# Changing a nanobody against a bacterial DUF433 domain-containing protein

The target, a bacterial DUF433 domain-containing protein, has this sequence: MLGKIINIDPEILGGTPVFSGTRVPVKNLFDYLEAGKSIDMFIEDFDTINKKQILQLLELTNKLLLTSTQILNENFA

The starting binder is a 122-residue nanobody: QVQLVESGGGLVQAGGSLRLSCAASGSTISTYAMGWYRQAPGKQRELVAVIYTGGATHYADSVEGRSTISSDNAKNTVYLQLSSLKPEDTAVYYCNAWDKDSIYPSSEYDYWGQGTQVTVSS

The predicted pose of the binder on its target:
């Protein structure tokens, strides 16, 4: 699932995680969102990335976060 | 075709600052993503910073908070400001440009300068 959305290749930006099919760091999406910029603003600046890719990434990130939290609560409590 | 020439390297003491310049000719930088890489003796070339056509930037962890990449389209030049320099920053610094739509680096899609030496003494 993540490998279809995120690519990590030493030949691309030194192995920086990028959106698959691009040389655009995944981190740049989060920088935009943390600065209060919209997904639409991000796509205007990085037009090789479509909204579906971003929404897929966010959905997987949410699921991963929630799953990890459940595992940590069971092992920590 | 774009040609890139770096300048601004030199010897500087630890804690100091340098500004590297990458002057482009043959094409405007406004259509390229631009980056800086560095290579220390015996090490692989590593990413330092990137600036995209819209002005967004990305920094390697090793230089985040100590570097600023910027562009001046009127001068067709990209800059890398380095501060709080450490001996570990000693390397040849290379400017790189690529078409924002290309996926894999290649001699066909990527352009490189010849590099400028930065030496940080303790």
């Amino acid at each position: 699932m993540l490998g279809k959305i995120i690519n990590i290749d030493p030949e691309i930006l030194g192995g920086t995680p990028v959106f698959s099919g691009t040389r655009v760091p995944v981190k740049n999406l989060f920088d935009y969102l943390e600065a209060g910029k919209s997904i639409d603003m991000f796509i205007e600046d990085f037009d090789t990335i479509n909204k579906k890719q971003i929404l897929q990434l966010l959905e997987l990130t949410n699921k991963l976060l929630l799953t990890s939290t459940q595992i940590l609560n069971e092992n920590f409590a | 075709q774009v040609q890139l020439v770096e300048s601004g390297g030199g010897l500087v003491q630890a804690g100091g600052s340098l500004r590297l310049s990458c002057a482009a000719s043959g094409s405007t930088i406004s259509t390229y993503a631009m980056g800086w890489y560095r290579q220390a003796p015996g090490k692989q070339r590593e990413l330092v910073a990137v600036i995209y056509t819209g002005g967004a930037t990305h920094y390697a962890d090793s230089v985040e908070g100590r570097s600023t990449i910027s562009s001046d389209n009127a001068k067709n030049t990209v800059y890398l400001q380095l501060s709080s320099l450490k001996p570990e920053d000693t390397a040849v610094y290379y400017c790189n440009a690529w078409d924002k739509d290309s996926i894999y680096p290649s001699s066909e899609y990527d352009y490189w300068g010849q590099g400028t030496q930065v030496t940080v003494s303790s």

Residues are numbered sequentially along each chain, without an antibody numbering scheme. All structures and binding outcomes here come from computation, not measurement.

The site on the target combines loop residues (E11 to G14, T16, G21 to P25, and F46 to T48) with helical K27, N28, Y32 and D45. The binder's CDR2 lies against target P25 and F46, while its CDR3 gathers around target R23. From the framework, binder L47 touches target L13, and binder E64 forms a salt bridge with target K27.

Each step changes the binder and is compared with the parent, the best design up to that point.

## Step 1: A56S

A56S is predicted to be damaging. In the parent, this CDR2 alanine rests against target Y32 and F46. Serine adds a hydroxyl that may be costly to bury beside those rings, although the variant has no reliable pose to show this. The parent stays.

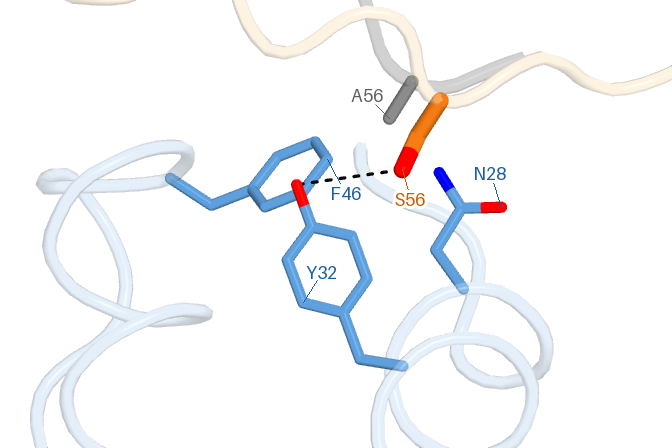
A56S near target N28, Y32 and F46, with the old side chain gray, the new one orange and target residues blue. Here and below, any dashes link polar atoms that lie close in one sampled model; the text goes by what most predictions agree on, which may be fewer bonds.

## Step 2: Y52N

The prediction for Y52N is severely damaging. Binder Y52, in CDR2, hydrogen bonds to the backbone of target R23 and lies against V24, P25 and F46. Asparagine can form hydrogen bonds but probably lacks the reach and broad surface to do both jobs. Its pose is uncertain, and the change is dropped.

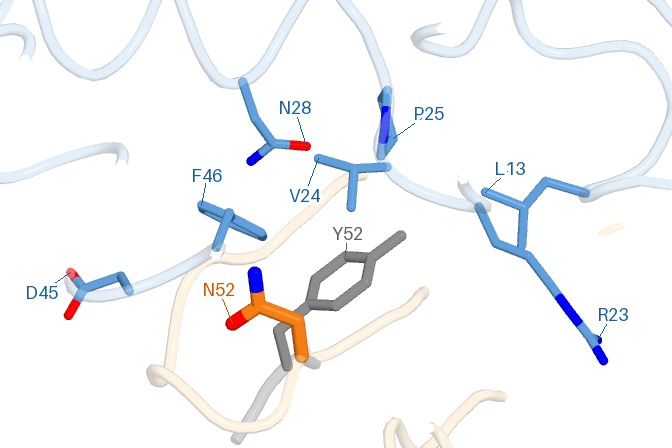
Y52N laid onto the parent's pose, with target R23, V24, P25 and F46.

## Step 3: D110Y

D110Y is also predicted to be highly damaging. Binder D110, in CDR3, forms a salt bridge with target R23, which a neutral tyrosine cannot replace. Losing that charge pair is a likely cause, though the variant cannot be placed with confidence. The aspartate remains.

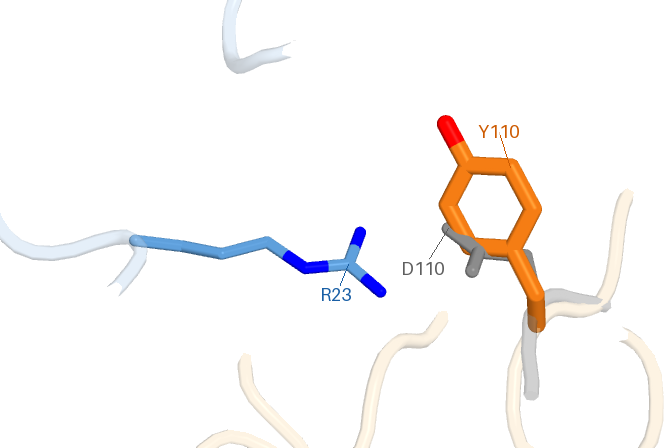
D110Y laid onto the parent's pose, beside target R23.

## Step 4: A56L

Leucine at position 56 is predicted to be damaging. It keeps alanine's nonpolar character but brings much more bulk toward target Y32 and F46. No dependable pose emerges, so crowding is only an inference. Alanine stays.

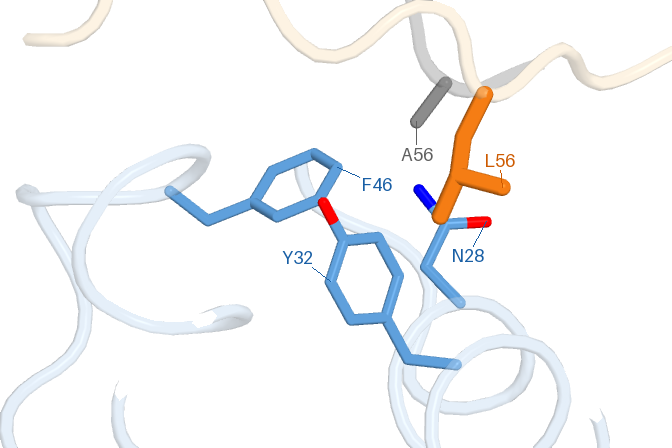
A56L with target N28, Y32 and F46.

## Step 5: H58M+W98I

Together, H58M+W98I are predicted to be very damaging. Binder H58 in CDR2 touches target T16 and P25, and binder W98 in CDR3 covers target L13 and R23. Both flat rings give way to nonaromatic side chains, which may fit these surfaces less well. The pose is unresolved and neither change can be blamed alone. Both are discarded.

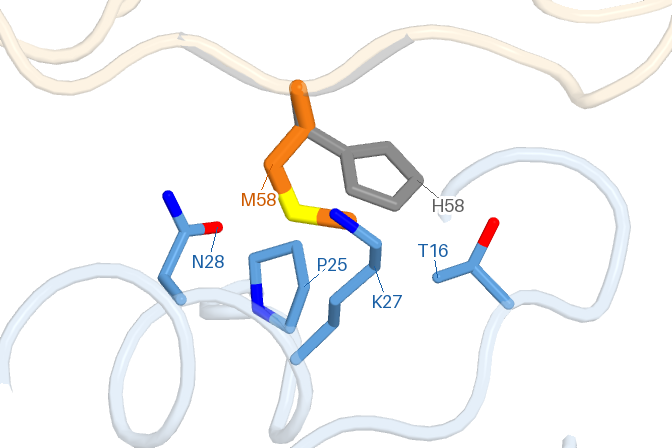
H58M laid onto the parent's pose, with target T16, P25, K27 and N28.

## Step 6: W98R

W98R is predicted to be strongly damaging. Tryptophan offers a broad face to target L13 and R23, whereas arginine removes that face and could bring a positive charge next to R23. Either effect might matter, but there is no trustworthy pose to decide between them. Binder W98 is retained.

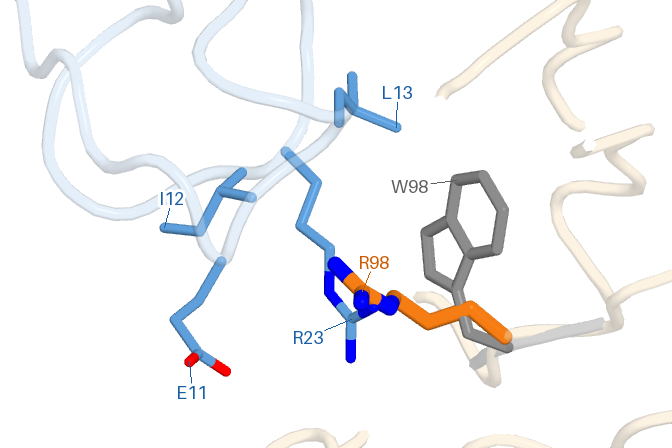
W98R laid onto the parent's pose, with target E11, I12, L13 and R23.

## Step 7: A56D

A56D comes out as severely damaging in the prediction, more so than serine or leucine. It puts a charge where a methyl group met target Y32 and F46, with acidic target D45 nearby. The pose is uncertain, but stripping water from a carboxylate here is plausibly expensive. The parent stands.

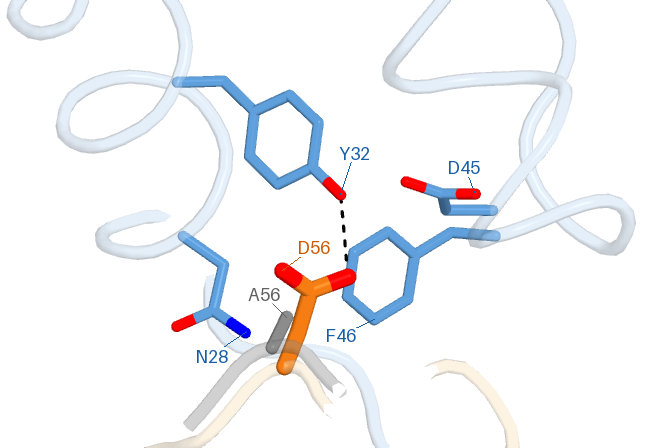
A56D with target N28, Y32, D45 and F46.

## Step 8: P105N

P105N is predicted to be tolerated, with no real gain or loss. The CDR3 proline touches target E11 and R23. Asparagine instead meets target I12, T22 and R23, and hydrogen bonds to the G21 backbone and, through its own backbone, to R23.

The pose shifts. Binder H58, S106 and S107 gain hydrogen bonds to target N28, R23 and E11, respectively, while binder Y52 leaves target V24 and binder A56 leaves target Y32. Binder D101 also moves away from the like charge of target D47. These effects appear to cancel, and the change is not kept.

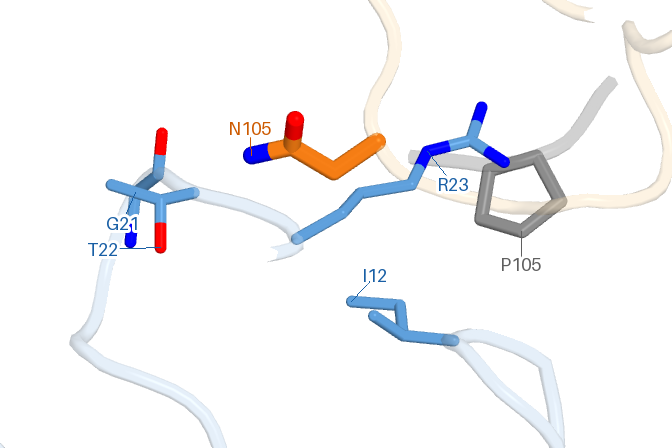
P105N with the old binder laid onto the new pose, showing target I12, G21, T22 and R23.

## Step 9: A56S+Y104H

The pair A56S+Y104H is predicted to be damaging. Binder S56 hydrogen bonds to target Y32 and still touches F46, but binder T57 loses its backbone hydrogen bond to target N28. In CDR3, H104 keeps tyrosine's backbone bond to target R23 and gives up its contact with I12. A56S was already unfavorable alone, so histidine need not be at fault. Neither is carried forward.

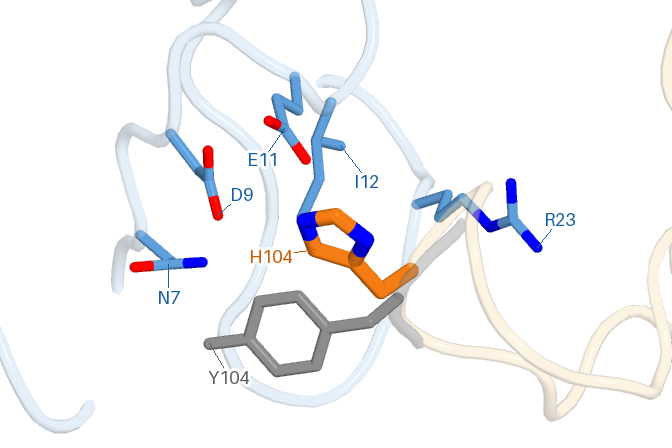
Y104H with target E11, I12 and R23.

## Step 10: D101G

D101G is predicted to be tolerated and essentially neutral. Binder D101, in CDR3, sits close to target D47, and glycine removes that repulsion without making a lasting contact itself. Binder K100 gains contact with target D47 and T48, and binder H58 hydrogen bonds to target T16. Losses may offset this, as binder A56, T57 and E64 part from target Y32, N28 and K27, respectively. The parent is unchanged.

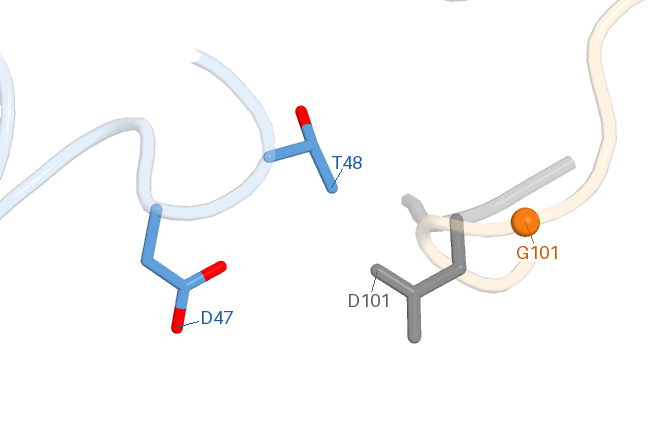
D101G with target D47 and T48.

## Step 11: D101Y

D101Y is predicted to be advantageous. Like glycine, tyrosine removes the negative charge beside target D47, but it also lies against target T48. The comparison suggests that relieving repulsion pays off when the replacement offers a surface of its own. This design becomes the parent.

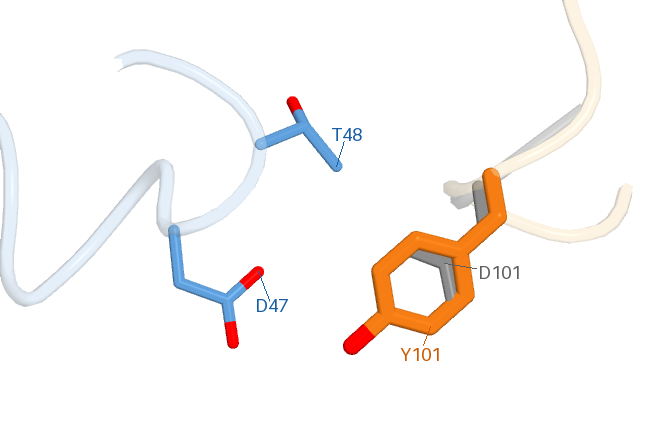
D101Y with target D47 and T48.

## Step 12: Y52I+S102Y

Combining Y52I+S102Y is predicted to be highly damaging. Isoleucine lacks the hydroxyl and ring that binder Y52 presents to the target's R23 backbone, V24, P25 and F46. Binder S102, in CDR3, hydrogen bonds to target R23 through both backbone and side chain, an arrangement a bulky tyrosine could disturb. No firm pose is found and the effects cannot be separated. Both changes are dropped.

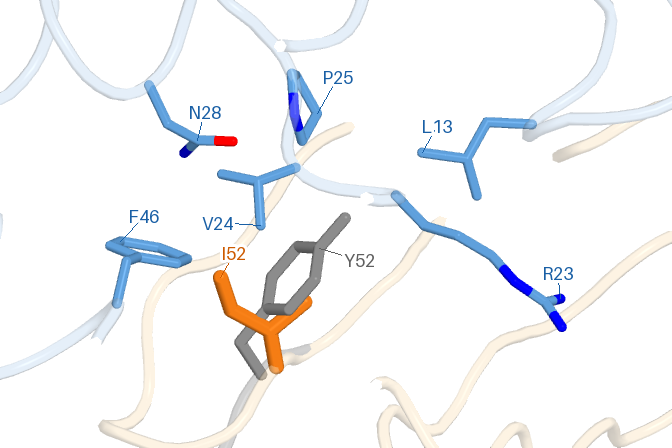
Y52I laid onto the parent's pose, with target R23, V24, P25 and F46.

## Step 13: Y52Q

For Y52Q, the predicted effect is again severely damaging. Glutamine reaches farther than asparagine, yet it too leaves the binder without a reliable pose. An amide seems a poor substitute for a ring spread over target V24, P25 and F46. Tyrosine stays.

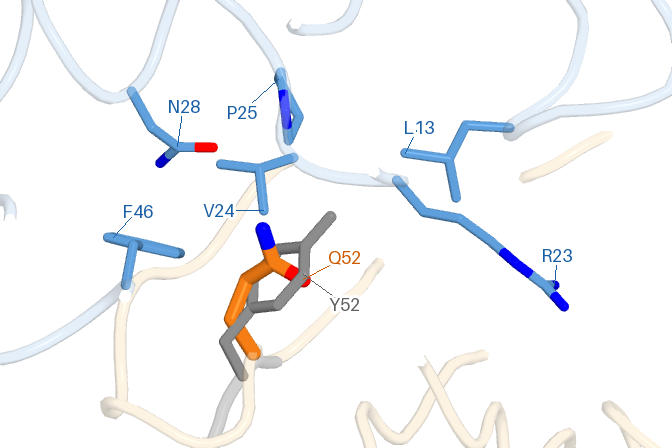
Y52Q laid onto the parent's pose, with target R23, V24, P25 and F46.

## Step 14: Y52R+W98Y

Y52R+W98Y is predicted to be very damaging. Arginine brings charge to the largely nonpolar patch at target V24, P25 and F46, while tyrosine offers target L13 and R23 a smaller ring than tryptophan. With an uncertain pose and Y52 replaced as well, this says little about W98Y alone. The parent is retained.

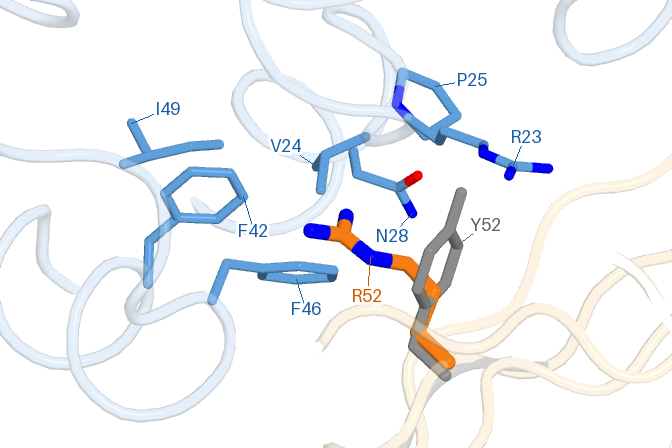
Y52R laid onto the parent's pose, with target R23, V24, P25 and F46.

## Step 15: H58F

Prediction finds H58F advantageous. Phenylalanine preserves histidine's contacts with target T16 and P25 and extends to K27. A larger, less polar ring probably suits the proline and the hydrocarbon stretch of the lysine. The new parent carries H58F+D101Y.

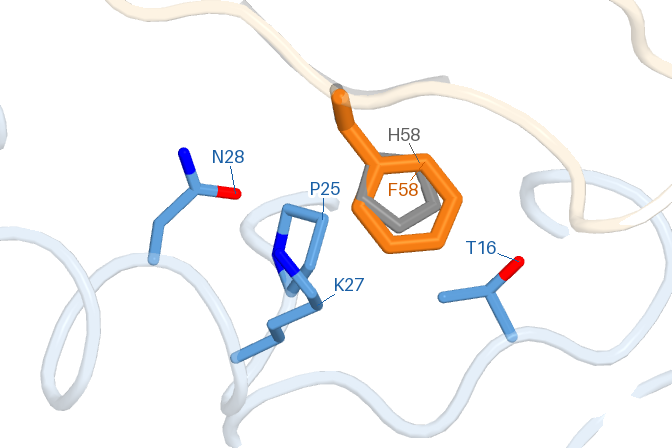
H58F with target T16, P25, K27 and N28.

## Step 16: Y104R

Y104R is predicted to be tolerated, leaving the design about level. As with histidine, the contact with target I12 disappears while the binder's backbone hydrogen bond to target R23 survives. The tyrosine ring therefore seems dispensable, but the change offers no gain and is not adopted.

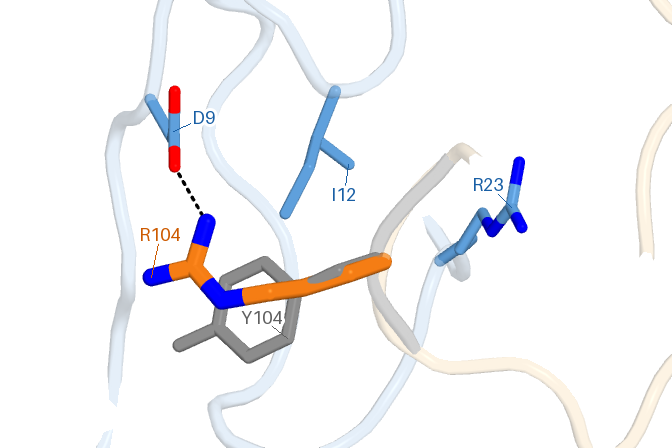
Y104R with target D9, I12 and R23.

## Step 17: G54P+P105K

G54P+P105K is predicted to be advantageous. Position 54, in CDR2, makes no persistent target contact as either residue, though proline could stiffen the loop. Binder K105 trades proline's contacts with target E11 and R23 for one with G21 and a backbone hydrogen bond to R23.

Binder S106 and S107 gain backbone hydrogen bonds to target R23 and E11, respectively, and binder A56 meets target D45. In exchange, binder K100 loses its salt bridge to target D47, binder S102 its backbone bond to target R23, and binder Y52 its contact with target V24. P105N brought similar new bonds without a benefit, so these alone do not explain the result. Neither change can take sole credit, and both enter the parent.

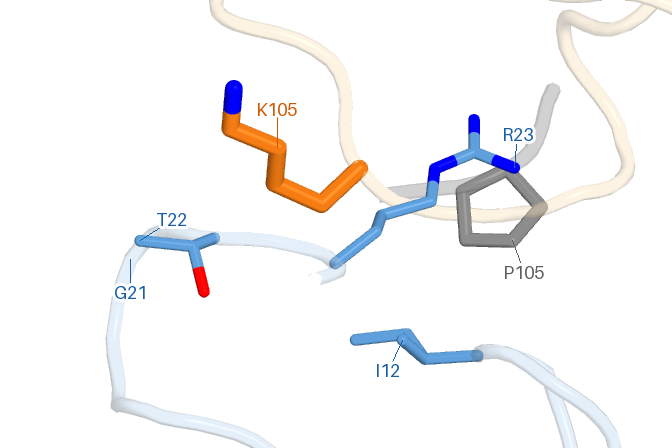
P105K with the old binder laid onto the new pose, showing target I12, G21, T22 and R23.

## Step 18: D110Y

On this parent, D110Y is once more predicted to be severely damaging. Tyrosine touches and hydrogen bonds to target R23, but the salt bridge is gone. Binder K105 also loses its backbone bond to R23, and binder S107 its bonds to the target's E11 backbone. The charge pair may help organize the whole loop. Aspartate is kept.

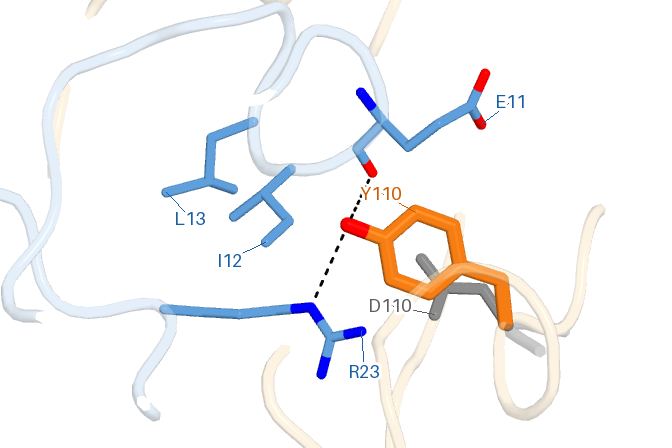
D110Y with target E11, I12, L13 and R23.

## Step 19: A56H+S107N

The prediction for A56H+S107N is strongly damaging. Binder H56 keeps alanine's contacts with target D45 and F46 and adds hydrogen bonds to Y32 and D45. In CDR3, N107 keeps the backbone-to-backbone bond with target E11 but loses serine's other hydrogen bonds to it, while N107 and binder S106 now rest against E11. Bulk at 56 or the lost bonds at 107 could be responsible. Neither change is kept.

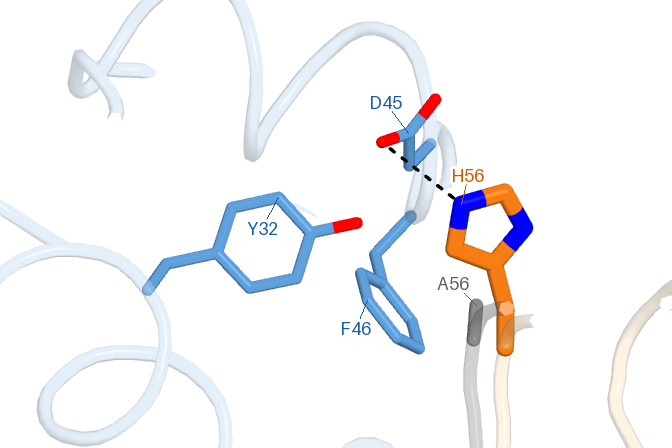
A56H with target Y32, D45 and F46.

## The final design

The best design carries G54P+H58F+D101Y+P105K: QVQLVESGGGLVQAGGSLRLSCAASGSTISTYAMGWYRQAPGKQRELVAVIYTPGATFYADSVEGRSTISSDNAKNTVYLQLSSLKPEDTAVYYCNAWDKYSIYKSSEYDYWGQGTQVTVSS

Its predicted binding is far better than that of the start, though confidence in the modelled interface is only moderate.

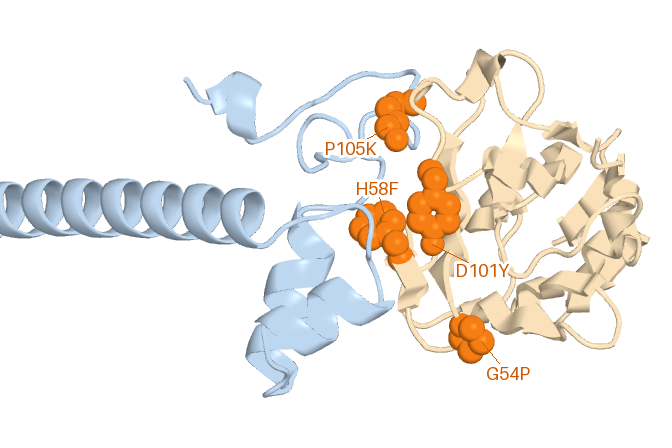
The final complex, with the target pale blue, the binder pale orange and the side chains that differ from the start as orange spheres.

## What this target wants from a binder

The predictions favor a binder built around target R23. Binder D110 supplies a salt bridge, W98 lays a large ring over R23 and L13, and the backbones of K105 and S106 add hydrogen bonds. Next to them, binder S107 hydrogen bonds to target E11. Position 104 appears more permissive, and lysine at 105 is supported only together with proline at 54.

In CDR2, the predictions favor tyrosine at 52, to reach the target's R23 backbone and cover P25 and F46, and phenylalanine at 58, against target T16, P25 and K27. Position 56 does best as a small, nonpolar alanine. Binder L47, T57 and E64 retain their contacts with target L13, N28 and K27, but were never varied. At binder position 101, a neutral tyrosine is preferred, touching target T48 and, in the final model, hydrogen bonding to D47.

The predictions argue against removing the ring at 52, putting arginine at 98, giving up the charge at 110, adding bulk or polarity at 56, and leaving an acid at 101 beside target D47.